Target, a DUF424 domain-containing protein from Nitrososphaerota: MYAARTTQYQGSLMIDICDLELIGSKLEQDSLAIDLTEAYFKQEVITQEQAGELLKKCAIANLVGDKIVGQALSMKMAKEVSVKRISGVPFLMIFKFQQK

Starting design, a 91-residue minibinder: MSPAEYKERVIDVALAAGQFVFDNRDATEDDLRAFIDDASAELGVDASLLDPSFVYLVLDNVRTFGASDLEKFNAAIRDVAPLIEAEPPSN

Predicted starting complex, target first:
């Protein structure tokens, strides 16, 4: 289960998905703090299957957590080198640019 | 400087990095790191906030696509901004 938010940006779908168990966590590393709030992520609670459909449709994705990031990597939506870890929690941005 | 102003400067450096790679399609990883360091110093931003994983993200995603794709990169950077809290250094 994931917390998810979808946004339309200039006719493209932007999604923000966080592992549900991480909601309410505050992550700190160096001078950076990230607050994984319900207000930001939890427009809807979705299943792994629903997340897979959104990942296929989206133009932009912002993903937080071992489960959703792992799912996106297994679907070959991004390379592991693009994953940033903050306090051990993986973050991944995916951009699906139109070719040419 | 306020935390809001500092955050805005961090975002500005991130956006400038995308623009730099868009304008300099053959830029190396070292070129981008040097650009980020210079821009961060100019704006008083801690360059370590934009670490190697951010460098790879920019190079991997911006180098091969057109101007509309840069706008998508910029939109994504602005979308995650509310999650981020950064404190300006004490001098």
């Amino acid at each position: 289960m994931y917390a998810a938010r979808t946004t339309q940006y200039q006719g493209s779908l932007m999604i923000d998905i966080c592992d549900l168990e991480l909601i309410g966590s505050k992550l700190e590393q160096d001078s950076l703090a990230i607050d994984l709030t319900e207000a930001y992520f939890k427009q809807e609670v979705i299943t792994q299957e629903q997340a897979g459909e959104l990942l296929k449709k989206c133009a932009i994705a912002n993903l937080v957590g071992d489960k959703i990031v792992g799912q996106a990597l297994s679907m070959k939506m991004a390379k592991e080198v693009s994953v940033k870890r903050i306090s051990g929690v993986p973050f991944l941005m995916i951009f699906k640019f139109q070719q040419k | 400087m306020s935390p809001a102003e500092y955050k805005e400067r961090v975002i500005d450096v991130a956006l400038a990095a995308g623009q730099f790679v868009f304008d300099n399609r053959d830029a190396t990883e070292d070129d981008l790191r040097a650009f980020i360091d210079d821009a961060s110093a100019e704006l008083g931003v801690d360059a370590s906030l934009l670490d190697p994983s951010f460098v790879y993200l920019v190079l991997d995603n911006v180098r091969t696509f057109g101007a509309s794709d840069l706008e998508k990169f910029n939109a994504a950077i602005r979308d995650v901004a509310p999650l981020i809290e950064a404190e300006p250094p004490s001098n």

The site lies mostly on the target's strands. The binder's third and fourth helices cover a nonpolar patch around target M93, F95 and F97 and reach a polar cluster of target R5, D16 and Y40, while a short binder strand pairs with target residues 33 to 35.

Every statement about binding here comes from a prediction, and the structures too are computed rather than measured. Each step mutates the working design, the best so far. Mutations are always in the binder, and target residues are marked as such.

## Step 1: D79H and E87K

D79, in helix 4, forms a salt bridge with target R5 and hydrogen bonds with target Y40 and N62, but sits near the like charge of target D16. Loop residue E87 grazes target S31. What does replacing both acids do?

Result: A large predicted gain, and both mutations enter the working design. H79 hydrogen bonds with target R5, D16 and Y40, and K87 makes a backbone hydrogen bond with target S31. Relief of charge repulsion and longer strand pairing are both plausible causes, and this step cannot separate them.

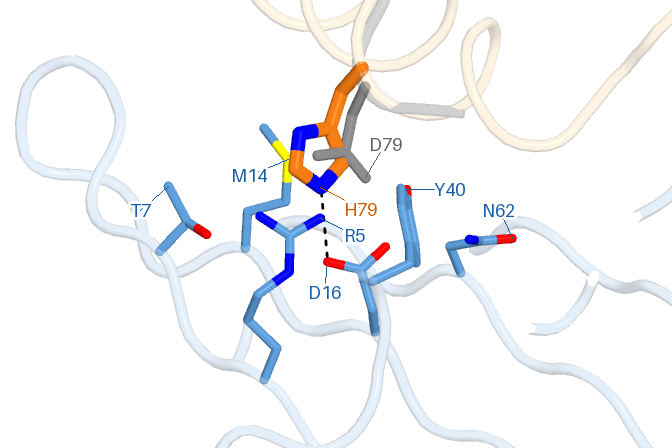
D79H, with the old side chain gray, the new one orange, and target residues including R5, D16 and Y40 blue. Each close-up shows one of several predicted models, with close polar atoms joined by dashes; the discussion ignores those that don't recur across predictions.

## Step 2: V80I and L83H

In helix 4, V80 rests against target N62, while L83 lies on target Y40 and F41 and bonds to the backbone of target D35. How do a larger branched residue and a polar ring fare here?

Result: The pair is expected to hurt greatly and is dropped. No reliable complex emerges, so it is only an inference that isoleucine crowds its site or histidine suits the aromatic patch poorly.

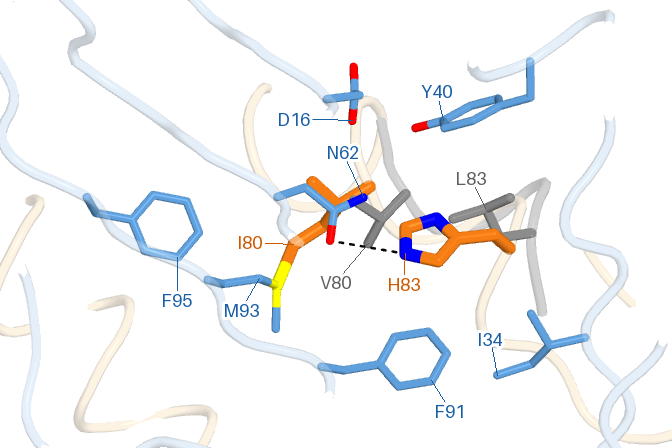
V80I and L83H near target I34, Y40, N62 and M93.

## Step 3: Y56F and K87A

Y56, in helix 3, touches target V81, and K87 holds target S31 through its backbone. Do the hydroxyl and the lysine side chain matter?

Result: Removing them is predicted to impair binding, so both stay. F56 and A87 keep the same contacts, which leaves the loss unexplained.

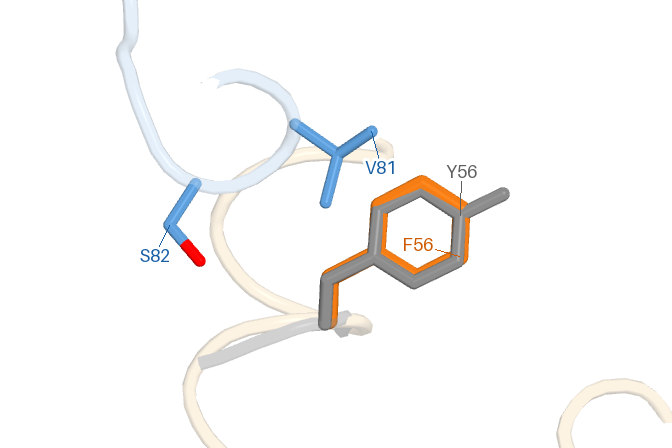
Y56F beside target V81 and S82.

## Step 4: F73M

F73, in helix 4, lies against target F95. Can a flexible nonpolar chain stand in for the ring?

Result: A large predicted loss, and F73 stays. M73 still reaches target F95, suggesting that contact alone is insufficient and that the ring's broad, rigid face matters.

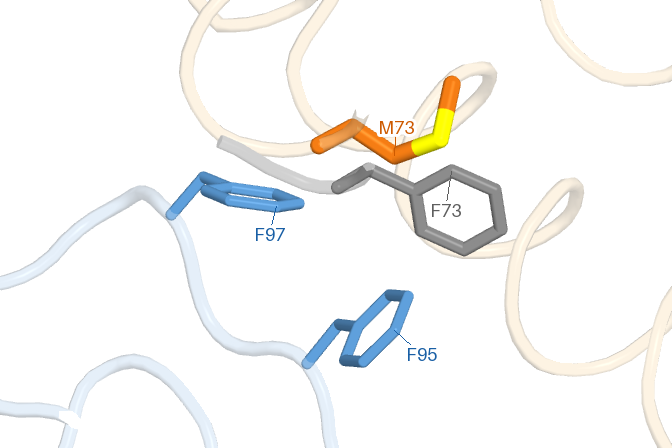
F73M with target F95 and F97.

## Step 5: E71W and A75L

Along helix 4, E71 only brushes target Y9 and Q10, and A75 sits against target Y9. What does more nonpolar bulk do?

Result: It is predicted to destabilize the complex strongly, and neither mutation is kept. W71 meets target Y9 and S12, and L75 meets target Y9 and M14, but binder K72 loses its contacts with target Y9 and S12, including a hydrogen bond. The added bulk may displace that lysine.

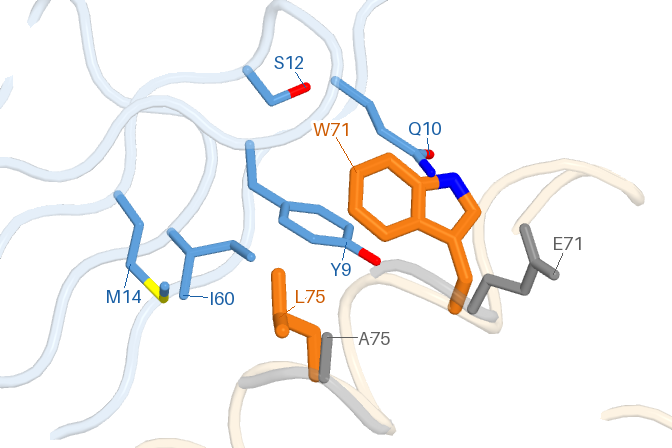
E71W and A75L among target Y9, Q10, S12 and M14.

## Step 6: L49T

L49 reaches from a loop to target L32. Will a smaller, more polar residue serve?

Result: Threonine is expected to hurt, so leucine remains. T49 still touches target L32 but probably covers that nonpolar side chain less well.

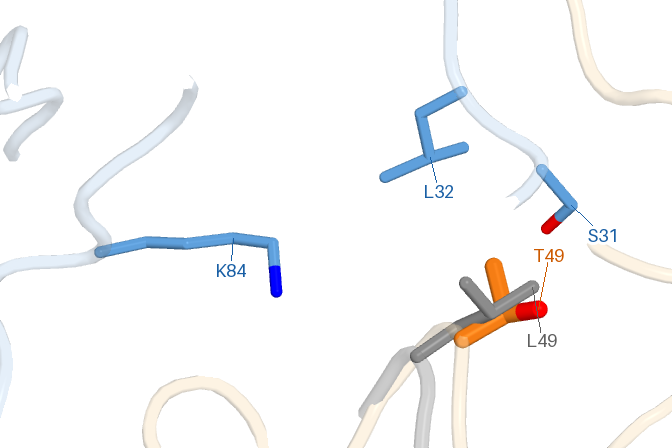
L49T near target S31, L32 and K84.

## Step 7: E71M

E71 has only glancing contact with target Y9 and Q10. What happens when it alone becomes nonpolar?

Result: This is predicted to impair binding severely, and E71 stays. The binder finds no dependable placement. The glutamate's sparse contacts do not explain this, though its charge or polarity may matter.

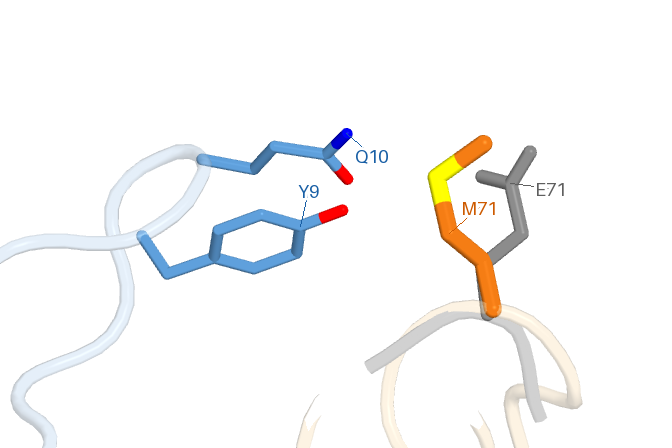
E71M, overlaid on the earlier design's pose, beside target Y9 and Q10.

## Step 8: V80Y

V80 touches target N62. How does an aromatic ring fare in its place?

Result: A predicted loss, leaving valine in place. Y80 keeps that contact and adds target F91, while binder H79 stops packing against target D16. The ring may disturb the neighboring fit more than its extra reach repays.

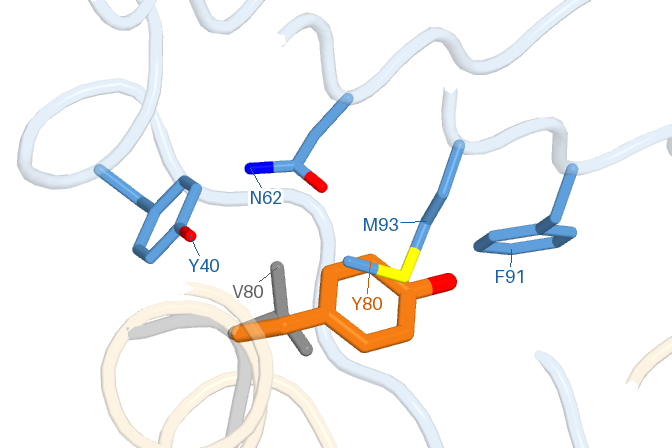
V80Y among target Y40, N62, F91 and M93.

## Step 9: S48R and V80L

Loop residue S48 skims target K84, and V80 sits on target N62. What comes of lengthening both and adding a positive charge?

Result: The pair is expected to hurt considerably and is set aside. R48 forms a salt bridge with target D30 and a backbone hydrogen bond to target K84, and L80 adds target M93. These contacts do not explain the loss. Crowding at position 80 would fit steps 2 and 8, but R48 may share the blame.

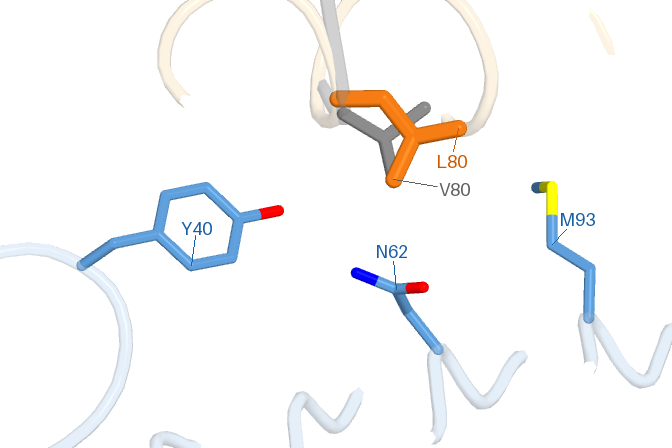
V80L with target Y40, N62 and M93.

## Step 10: E85F

E85, in the binder's strand, shares a backbone hydrogen bond with target A33. Does its side chain make a difference?

Result: Phenylalanine is predicted to destabilize the complex and is not kept. F85 loses the hydrogen bond and only grazes target L32 and A33. A side chain can apparently unsettle a pairing made by the backbone.

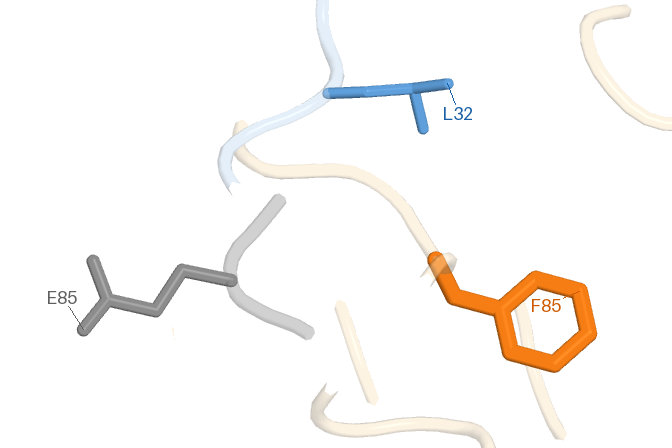
E85F beside target L32, with the old binder overlaid on the new pose.

## Step 11: G66T

G66 lies in the loop between helices 3 and 4, with no lasting target contact. What does giving it a side chain do?

Result: It is predicted to improve binding, and T66 joins the working design. T66 makes no steady contact either, but binder E71 gains a hydrogen bond with target Q10. Threonine may restrain the loop and help position helix 4.

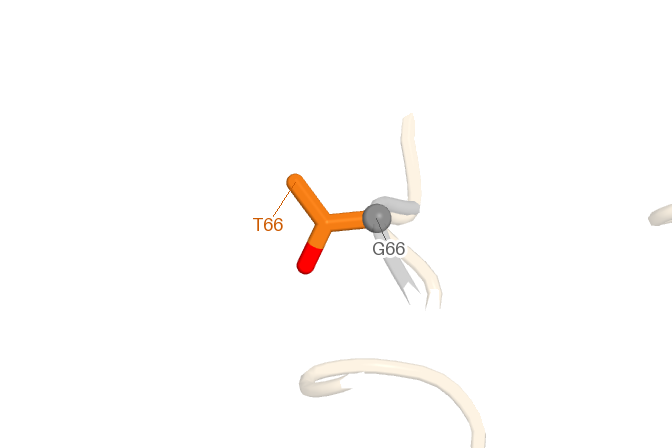
G66T, with no target residue near enough to draw.

## Step 12: S53E and N61M

In helix 3, S53 touches target S82 and K84, and N61 touches target F95. What follows from placing an acid by the lysine and a nonpolar chain by the ring?

Result: A large predicted loss, so neither is retained. E53 forms a salt bridge with target K84 and also reaches target V83, while M61 stays on target F95. The contacts look compatible and offer no clear cause.

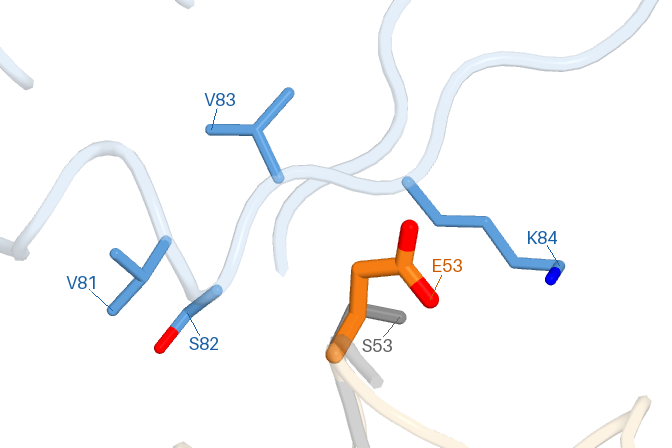
S53E alongside target V81, S82, V83 and K84.

## Step 13: P52D and D60L

Also in helix 3, P52 has no steady target contact, while D60 lies against target K79 and forms a salt bridge with it. What if the acid moves to position 52 and leucine takes its place?

Result: The pair is expected to help, and both carry forward. L60 rests on target K79, D52 brushes target V81, and binder D51 gains a salt bridge with target K84. Leucine may suit the lysine's hydrocarbon stem, or D52 may help position its neighbor, but neither effect is isolated.

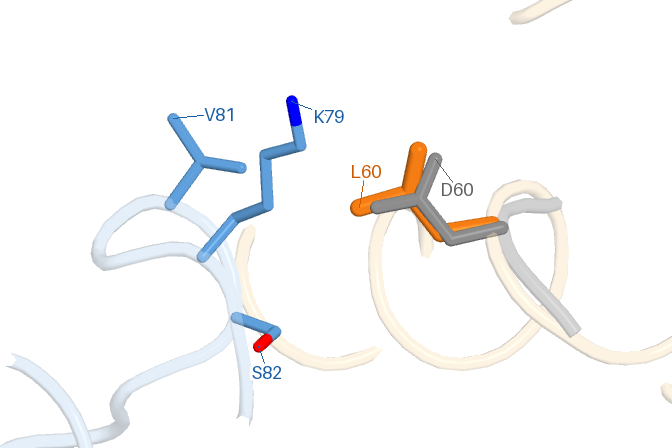
D60L near target K79, V81 and S82.

## Step 14: S53V and N61Y

S53 still sits against target S82 and K84, and N61 against target F95. How do a branched residue and an aromatic one compare?

Result: They are predicted to impair binding greatly and are discarded. No trustworthy arrangement is found. As in step 12, both small polar residues grow, so at least one site may lack room.

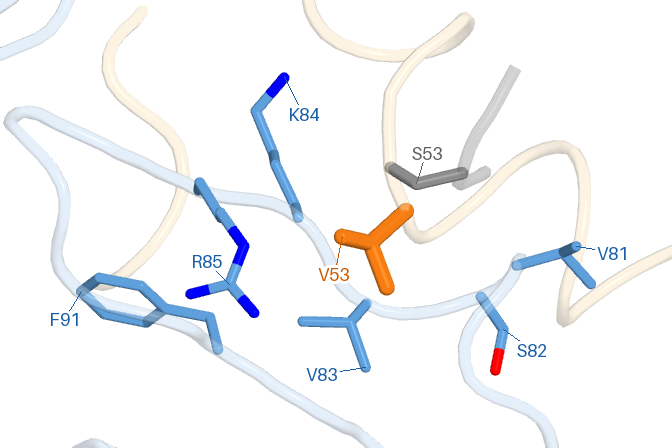
S53V, overlaid on the earlier design's pose, near target S82, V83 and K84.

## Step 15: F73N and E85S

F73 contacts target F95, and E85 pairs with the backbone of target A33. Can short polar residues fill these roles?

Result: A large predicted loss, with no well-defined complex, leaves the working design unchanged. Losing the ring is a likely cause given step 4, although S85 may contribute.

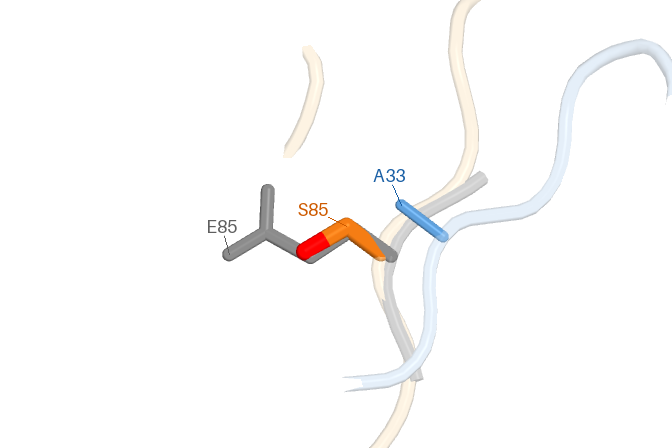
E85S beside target A33.

## Step 16: D51P and L60F

Loop residue D51 forms a salt bridge with target K84, and L60 leans on target K79. What do proline and phenylalanine bring?

Result: Together they are predicted to destabilize the complex markedly, and both are dropped. P51 touches target K84 without a salt bridge, and F60 spans target K79 and V81. The lost charge pair, a constrained loop or the larger ring could each be responsible.

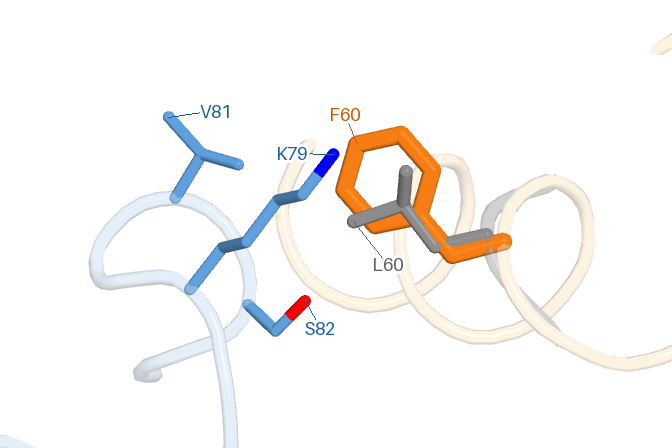
L60F with target K79, V81 and S82.

## Step 17: F65Y and D69F

F65, in a loop, and D69, in helix 4, both touch target F97. What happens with an added hydroxyl and another ring?

Result: The pair is expected to hurt badly and is not adopted. The binder's placement is uncertain, so crowding around target F97 is only a guess.

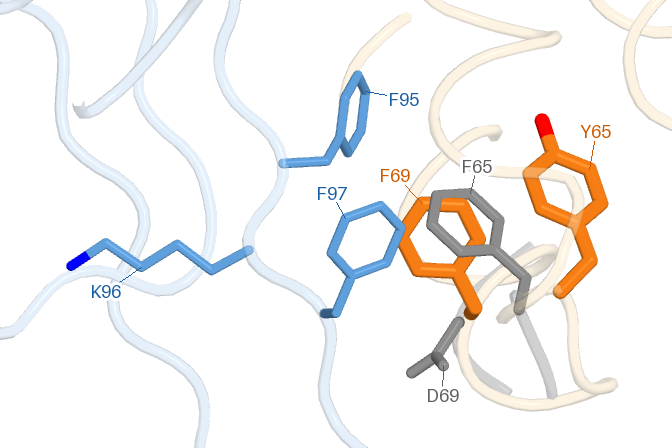
F65Y and D69F near target F95, K96 and F97.

## Step 18: D52V and L83F

D52 lightly touches target V81, while L83 lies on target Y40 and F41 and bonds to the backbone of target D35. Do valine and phenylalanine suit these neighbors?

Result: A large predicted loss, and neither is kept. There is no reliable complex to inspect. F83 may be too bulky, or V52 may start helix 3 less favorably than aspartate.

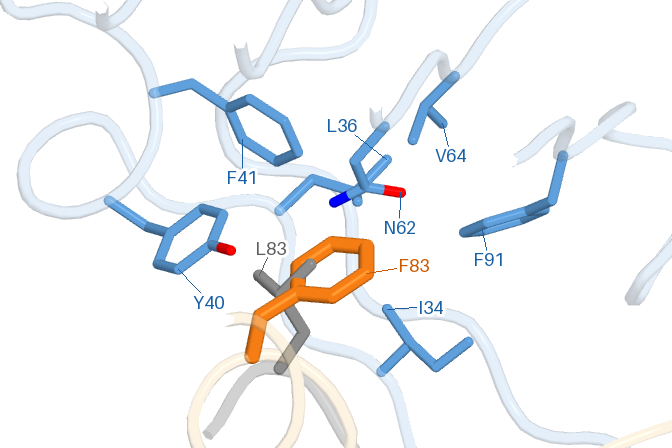
L83F among target I34, L36, Y40 and F41.

## Step 19: F73K

F73 meets the ring of target F95. Can lysine's long stem do the same?

Result: Lysine is predicted to impair binding severely, so F73 remains. No convincing bound structure appears. As with methionine and asparagine, the missing ring probably matters, and burying a charge may add to the cost.

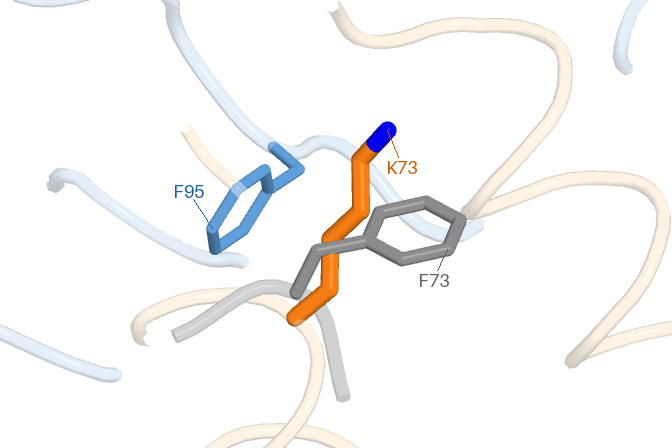
F73K beside target F95.

## What the target wants

The best design comes from step 13 and carries P52D, D60L, G66T, D79H and E87K, a large predicted gain over the start.

Its sequence: MSPAEYKERVIDVALAAGQFVFDNRDATEDDLRAFIDDASAELGVDASLLDDSFVYLVLLNVRTFTASDLEKFNAAIRHVAPLIEAKPPSN

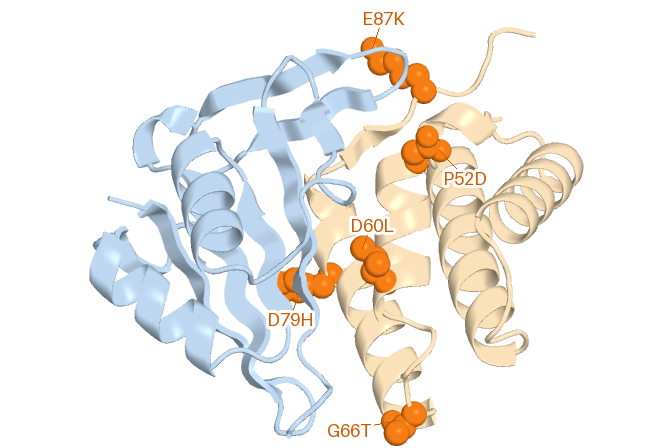
The final complex, with the target pale blue, the binder pale orange, and side chains that differ from the start as orange spheres.

The predictions favor a nonpolar center in which binder L57, F73 and A76 cover target F95, with the clearest evidence for phenylalanine at 73. Around it they favor leucine at 49 against target L32, compact valine at 80, and glutamate at 85 in the strand paired with the target's backbone. They also favor glutamate at 71 and threonine at 66, despite little or no direct contact.

On the less certain evidence of paired mutations, they favor histidine at 79 among target R5, D16 and Y40, leucine at 83 on target Y40 and F41, lysine at 87, leucine at 60 along target K79, and aspartates at 51 and 52, the first paired with target K84.

The predictions disfavor removing the ring at 73, enlarging 80, or making 71 or 85 nonpolar. Variants with more bulk at 53 and 61, at 65 and 69, or at 75 also fare poorly. Extra contacts, even salt bridges, often accompany predicted losses, so the favored binder keeps a close fit with modest side chains around its aromatic center.